# A helical minibinder against nucleoside 2-deoxyribosyltransferase

The starting design is an 80-residue minibinder that sets three helices and a loop against a largely helical surface of its target, a nucleoside 2-deoxyribosyltransferase from Planctomycetota.

Target sequence: MNVFLAGIIQGSKIEPSIHAQDWRGPIRQALARHAPRADVYCHYSEHPESITYELPKIREVFAEGNRRAAACDVLVAYVPSASMGTAVEMHEAARHGAVVLSITPLKANWVIRAYSDRIFETVEQFEAFLAAGELDALLRAKKRM

Starting design: SKAPPPSYDQMFDLLEELGLDMDSQEGLALAMAVMFYEDGYSVDEIVDMLAENSNDDRPEQRALYRRIAEAVARVGRANQ

Backbone model:
């Protein structure tokens, strides 16, 4: 099972959000506890210097993320604020039949509503969902297991 | 059949043309416009959908959504 852990790409001079550092560990730990056989790709962890990237590198990273989103079984999106990159990744994952899970305050956003199979406000809610075995149910419904 | 959507590189060119940040509500609006164009919605429909999503129907904001939707459609037509 391939899991793509998506989040805000900060490849410009835009200031990082206050949420940029501390949520990734808990999400990865929740996956390790409840989906230990998952192969997790963390897009943000693979690009720790993304705020320093110039536009040609930003374009490469964007294309890579979209290819990975199109190939994953599960996309987990951390969306603290609006993002073109994450929205496109969610769309790519959804159109290829992946399970799309969003952790976000943006519950009213059309992209979030249209492409998320489940929407969580907190990492605790996401972990409870995993612990309840609901991910396997969604994967079966999408014919991914 | 659907019109070809703008490519990812063309989306970055549009961000520059329109003066938009990719990590903003307006950058998200561009991504949404590309998705709606790919699904066959007209420029007018895309403008209405962007205004509804943002809950912002002020004339200046609709003018921005029209600039976005028209630019997306222009690039999509050029891809045919």

All structures and changes in binding described here are computed predictions, not experimental observations.

On binder helix 1, Y8 and F12 flank target F62, while D9 and D13 form salt bridges with target R59. Binder M11, L15, M22 and A31 gather around target M84. Helix 2 places M35 against target A87, V88, H91 and Y115, and pairs E38 with target R95. Helices 2 and 3 both meet target W110.

Each variant is built on, and compared with, the best design so far, called the current lead.

## Around target W110 and F62

M49S, in binder helix 3, makes the modelled interaction much stronger. Methionine rests against target W110, whereas serine keeps no steady contact, and binder E52 also loses touch with that tryptophan. These lost contacts do not explain the gain. The variant becomes the current lead.

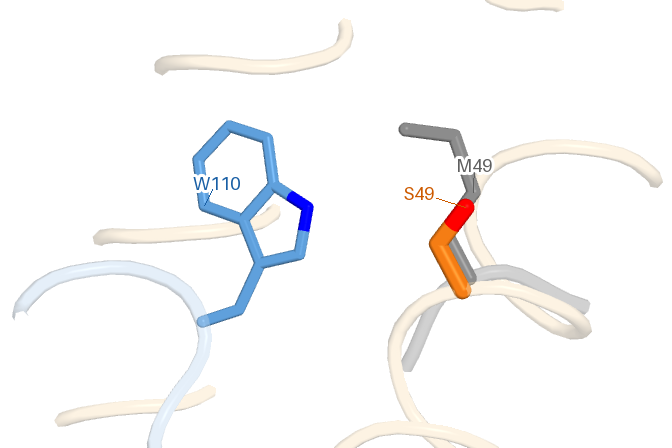
Binder M49S beside target W110, with the old side chain in gray, the new one in orange and the target in blue. In every panel, a dashed line is a polar contact in that particular model; the text follows the consensus of the predictions, so the two can differ.

F12W, in binder helix 1, is predicted to be harmful. Tryptophan meets the same target residues as phenylalanine (L55, I58, R59 and F62), but binder M22 loses its contact with F62. The larger ring may disturb neighbouring packing without reaching anything new, and F12 stays.

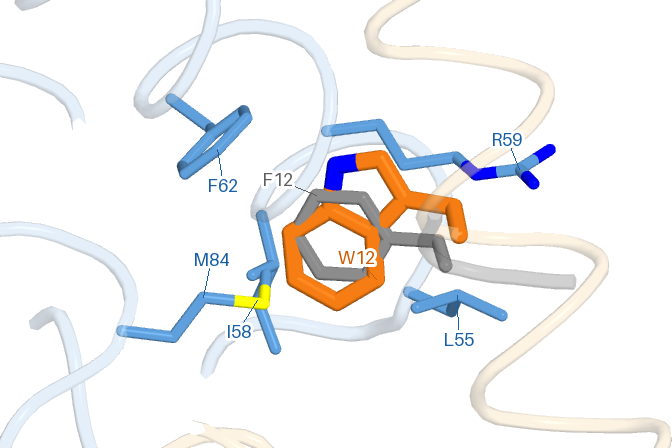
Binder F12W among target L55, I58, R59, F62 and M84.

With D9S/G27L, in binder helices 1 and 2, the modelled interaction gets much weaker. In the current lead, D9 makes a salt bridge and a backbone hydrogen bond with target R59, and G27 just grazes target M84. The variant cannot be placed reliably on the target. Lost charge or added bulk could be responsible, and neither change is kept.

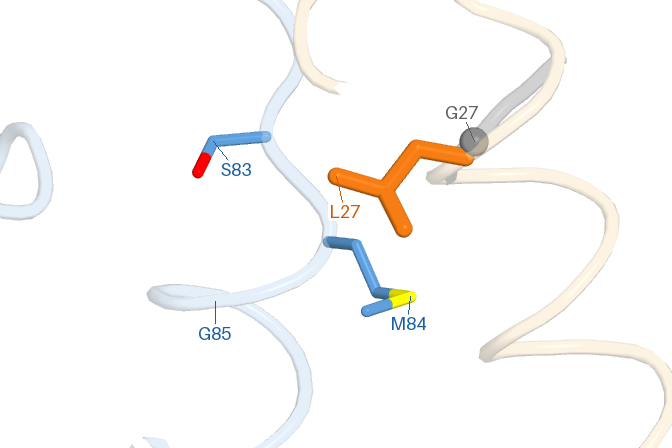
Binder G27L near target S83, M84 and G85, with the variant laid onto the earlier design's pose.

The helix 1 change Y8A is predicted to be very harmful. The binder's tyrosine lies against target F62, N66, V88 and E92, and hydrogen-bonds to E92. Alanine offers neither a broad ring nor a hydroxyl, which plausibly explains why no dependable binding arrangement emerges.

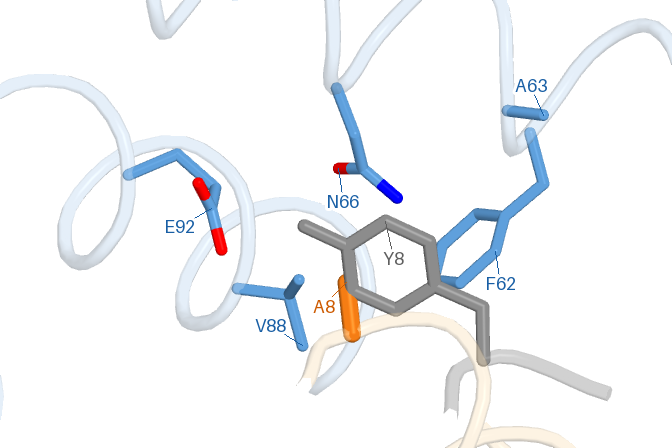
Binder Y8A with target F62, A63, N66, V88 and E92.

F12M also leaves the modelled interaction far weaker. Binder F12 sits against target L55, I58, R59 and F62, but with methionine the binder's placement is uncertain. Taken with the tryptophan variant, this suggests that being hydrophobic is not enough here: the size and rigid shape of a phenyl ring seem to matter.

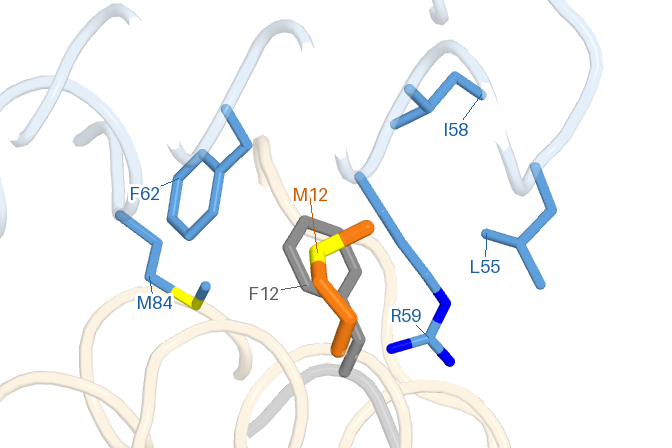
Binder F12M with target L55, I58, R59, F62 and M84.

Combining changes in binder helices 2 and 3, G27M/N53W is predicted to be very harmful. G27 lies close to target M84, while N53 rests on target W110 and hydrogen-bonds to its backbone. Both replacements add bulk, and tryptophan also removes the side-chain amide. With no trustworthy model of the complex, the effects cannot be separated, and the current lead still carries only M49S.

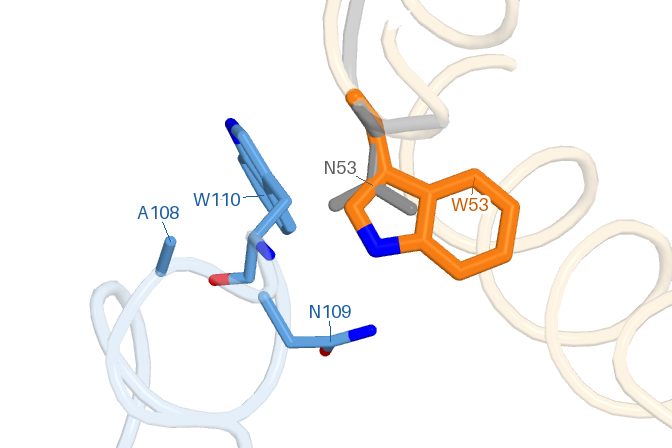
Binder N53W near target A108, N109 and W110, with the variant laid onto the earlier design's pose.

## Along the target helix from M84 to R95

With M35F/S49M, which alters binder helix 2 and restores the original residue in helix 3, the modelled interaction gets stronger. F35 meets the same target residues as M35 (A87, V88, H91 and Y115), and position 49 has no steady contact before or after. This variant becomes the current lead. It differs from the starting design only by M35F, so its advantage over that design belongs to phenylalanine, whose rigid ring may fill this partly aromatic patch better than a flexible chain.

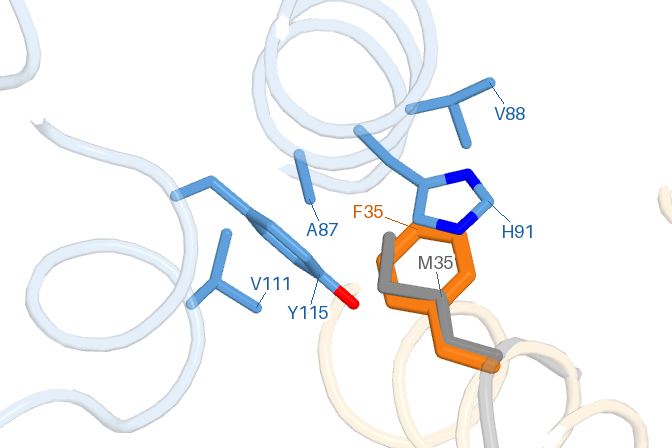
Binder M35F among target A87, V88, H91, V111 and Y115.

In the binder loop, M22K/S24F is predicted to be very harmful. M22 touches target F62 and M84 and shares a backbone-to-backbone hydrogen bond with M84, whereas lysine holds no lasting contact. S24 only skims target A82 and S83, and phenylalanine reaches target I58 instead. The binder shifts, losing the hydrogen bonds from its D9 to target R59 and from its D23 to target S83. Placing a charge in a hydrophobic spot is a plausible cause, though F24 may contribute.

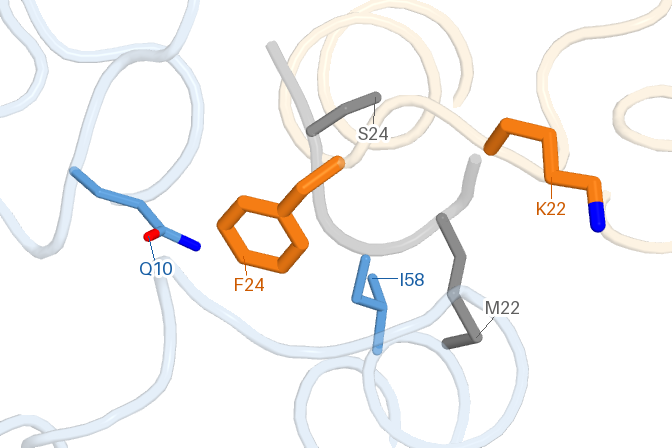
Binder M22K/S24F with target Q10 and I58, the old binder laid onto the new pose.

F35M/N53H makes the modelled interaction much weaker. Binder M35 keeps target A87, V88 and H91 but loses Y115. Binder H53 still leans on target W110, but hydrogen-bonds to N109 in place of the W110 backbone. The binder loop also loosens, giving up its contact with target F62 and its hydrogen bonds to M84 and S83. The result fits a preference for F35 without isolating either change.

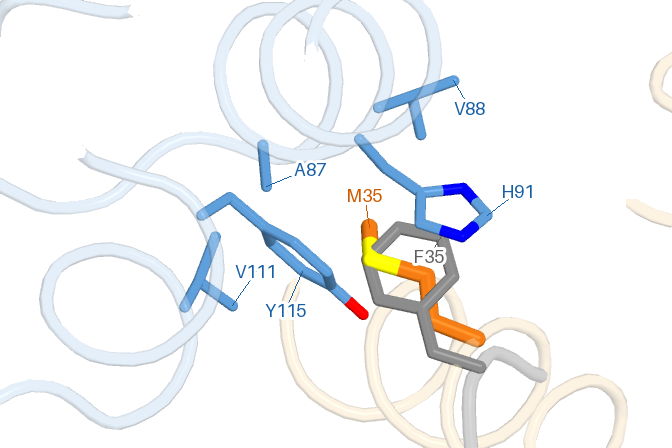
Binder F35M with target A87, V88, H91, V111 and Y115.

G27W, in binder helix 2, is predicted to be very harmful. Glycine only brushes target M84, and with tryptophan the binder finds no reliable placement. A faint contact need not mean spare room: glycine may suit this position because it lets the helix approach the target closely.

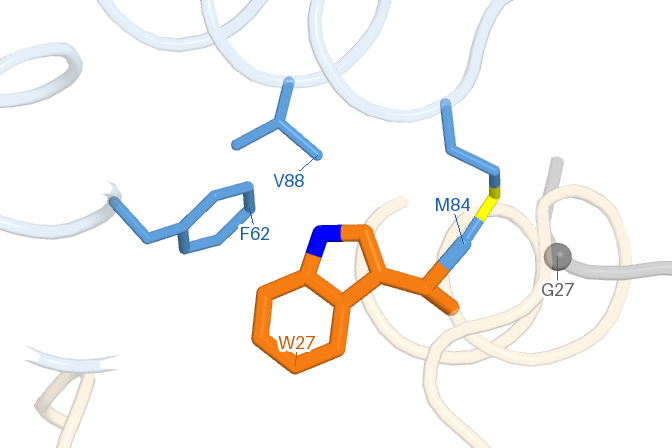
Binder G27W near target F62, M84 and V88.

Earlier in the same helix, Q25I is predicted to be harmless, with no clear benefit. Glutamine and isoleucine both make only glancing contact with target A82, so polarity seems to matter little at this edge. The current lead keeps Q25.

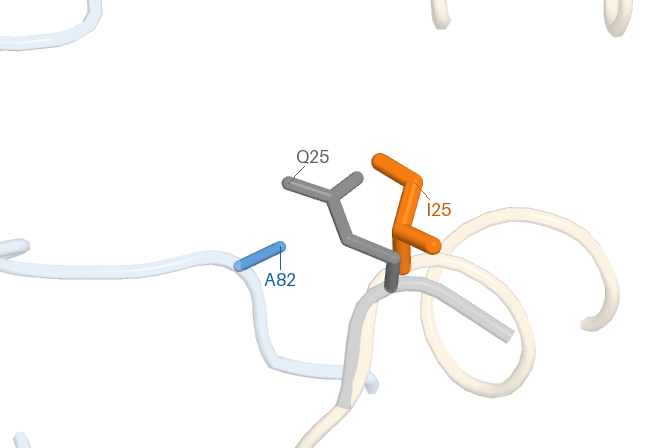
Binder Q25I beside target A82.

The modelled interaction gets weaker with Y8S/E38A. Binder S8 still touches target F62, but loses the tyrosine's contacts with N66 and V88 and its hydrogen bond to E92. In helix 2, alanine gives up the salt bridge to target R95. A new contact between binder M11 and target V88 apparently does not compensate, and either change could account for the loss.

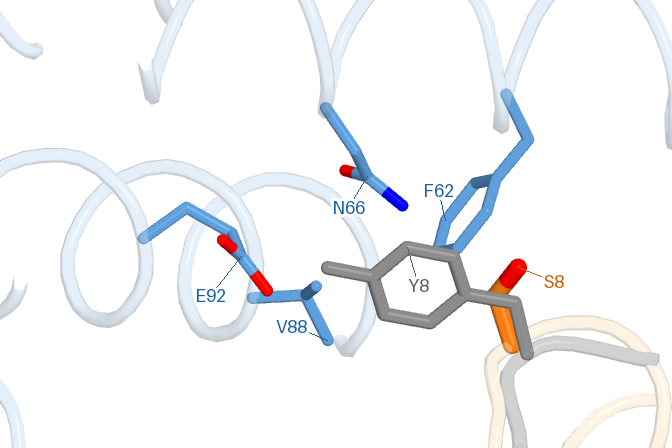
Binder Y8S with target F62, N66, V88 and E92.

Y8N/G27F is predicted to be very harmful. It removes the binder ring that lies against target F62, N66 and V88 and adds one where glycine skirts target M84, leaving the complex without a dependable arrangement. Single changes at both positions are already predicted to be costly, so both may contribute. The current lead remains the design with M35F alone.

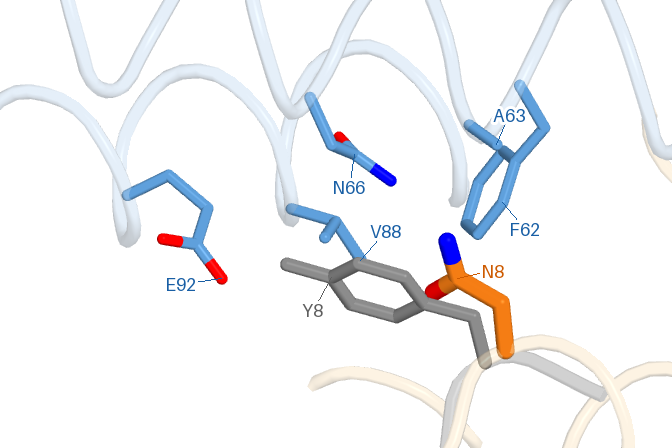
Binder Y8N near target F62, N66, V88 and E92, with the variant laid onto the earlier design's pose.

## The target loops around S83 and N109

L28E, in binder helix 2, is predicted to be helpful. Leucine contacts target A82, while glutamate extends to S83 and V111 as well and hydrogen-bonds to N109. Its methylene groups can pack while its carboxylate accepts a hydrogen bond, which probably suits this partly polar site. Although binder D23 loses its hydrogen bond to target S83, the variant becomes the current lead.

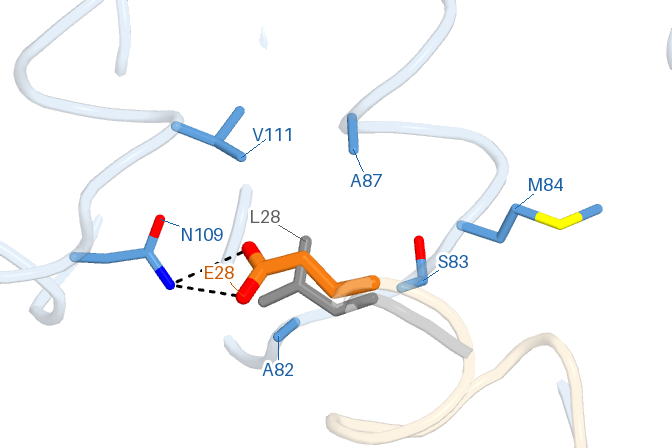
Binder L28E among target A82, S83, N109 and V111.

With D23R/F35R, the modelled interaction gets much weaker. In the binder loop, D23 lightly touches target G11, S12, A82 and S83, and arginine settles against target I9. Binder R35 keeps target H91 but loses A87, V88 and Y115. A charge in that largely hydrophobic patch is a likely cost, although the paired changes prevent a firm assignment.

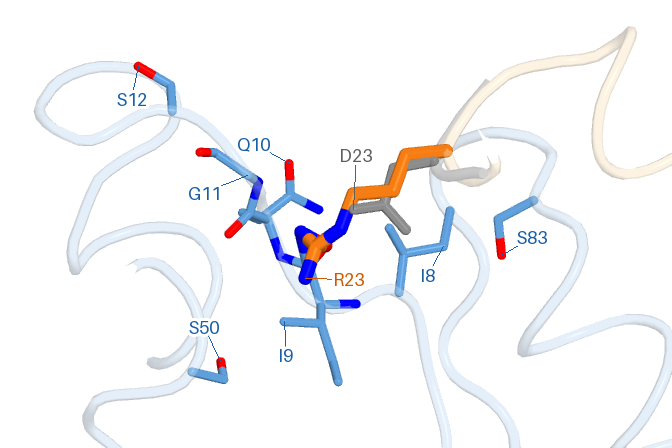
Binder D23R near target I9, G11, S12 and S83.

E28Y is predicted to be very harmful. The binder's tyrosine retains target A82, S83 and V111 and a hydrogen bond to N109, and adds packing against A87 and N109. Binder Y8, F35 and M49 also gain packing with target E92, V111 and W110, respectively. The contacts do not explain this result, which shows that a more extensive interface need not be predicted to bind better.

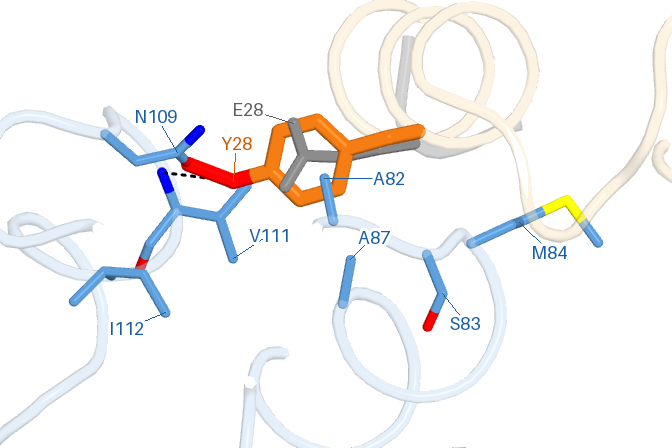
Binder E28Y with target A82, S83, A87, N109 and V111.

At the same position, E28I makes the modelled interaction far weaker. Isoleucine keeps target A82 and S83 but loses V111 and the hydrogen bond to N109, and binder F12 and A31 lose contact with target M84. Since leucine and even the hydrogen-bonding tyrosine also trail glutamate, the site may favor a slender, flexible side chain with an acidic tip.

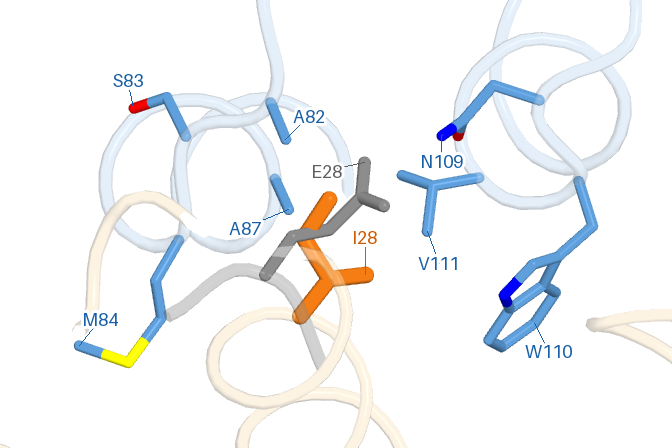
Binder E28I with target A82, S83, M84, N109 and V111.

D23N, in the binder loop, leaves the modelled interaction about the same. Aspartate grazes target G11, S12, A82 and S83, and asparagine sits just as lightly against target I8, A82 and S83. The negative charge appears dispensable here, and the current lead keeps D23.

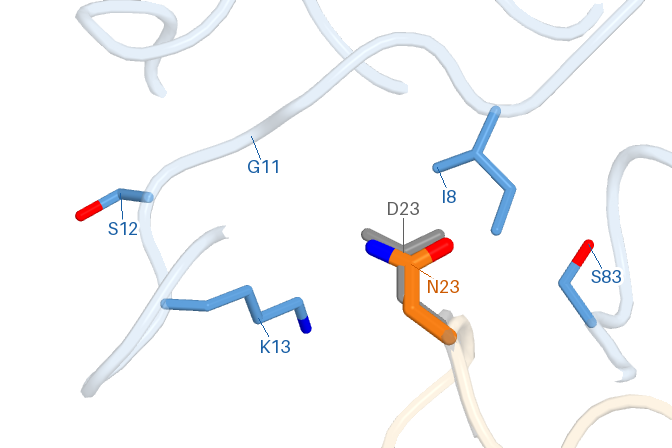
Binder D23N near target I8, G11, S12, K13 and S83.

## The interface as a whole

The best design overall carries L28E/M35F, and its modelled interaction is much stronger than that of the starting design. Its interface is predicted with confidence.

Final design: SKAPPPSYDQMFDLLEELGLDMDSQEGEALAMAVFFYEDGYSVDEIVDMLAENSNDDRPEQRALYRRIAEAVARVGRANQ

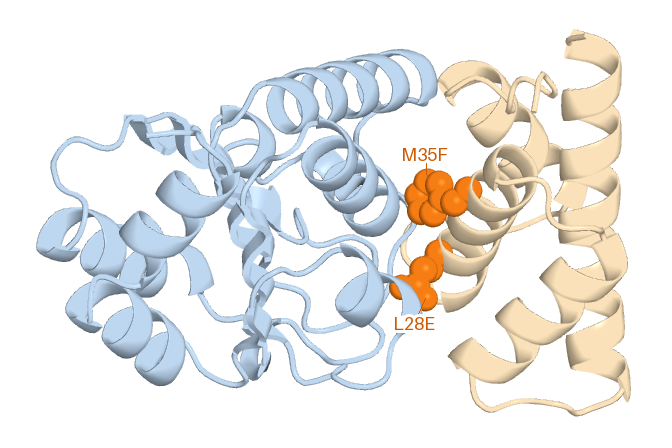
The final complex, with the target in pale blue, the binder in pale orange and the side chains changed by L28E/M35F as orange spheres.

The predictions favor a binder with well-fitted aromatic side chains on the target's helices. These are tyrosine at position 8, covering target F62 and V88 and hydrogen-bonding to E92; phenylalanine at 12, against target L55, I58, R59 and F62; and phenylalanine at 35, against target A87, V88, H91 and Y115. In the favored arrangement, nonpolar binder M11, L15, M22 and A31 surround target M84, while binder M32 and F36 meet target W110.

Among polar groups, the predictions favor glutamate at binder position 28, within reach of target N109. The best design also keeps acidic D9 and D13 opposite target R59, E38 opposite target R95, and the N53 amide at the backbone of target W110, although no variant isolates their contributions. Binder positions 23 and 25 tolerate asparagine and isoleucine, respectively. Serine at 49 is predicted to help alongside M35, but is untested with F35.

The predictions argue against bulk in place of binder G27, loss of the ring at 8, a larger or more flexible residue at 12, and a branched or aromatic one at 28. Positive charges at 22 and 35 also look unfavorable, though that evidence comes from paired changes.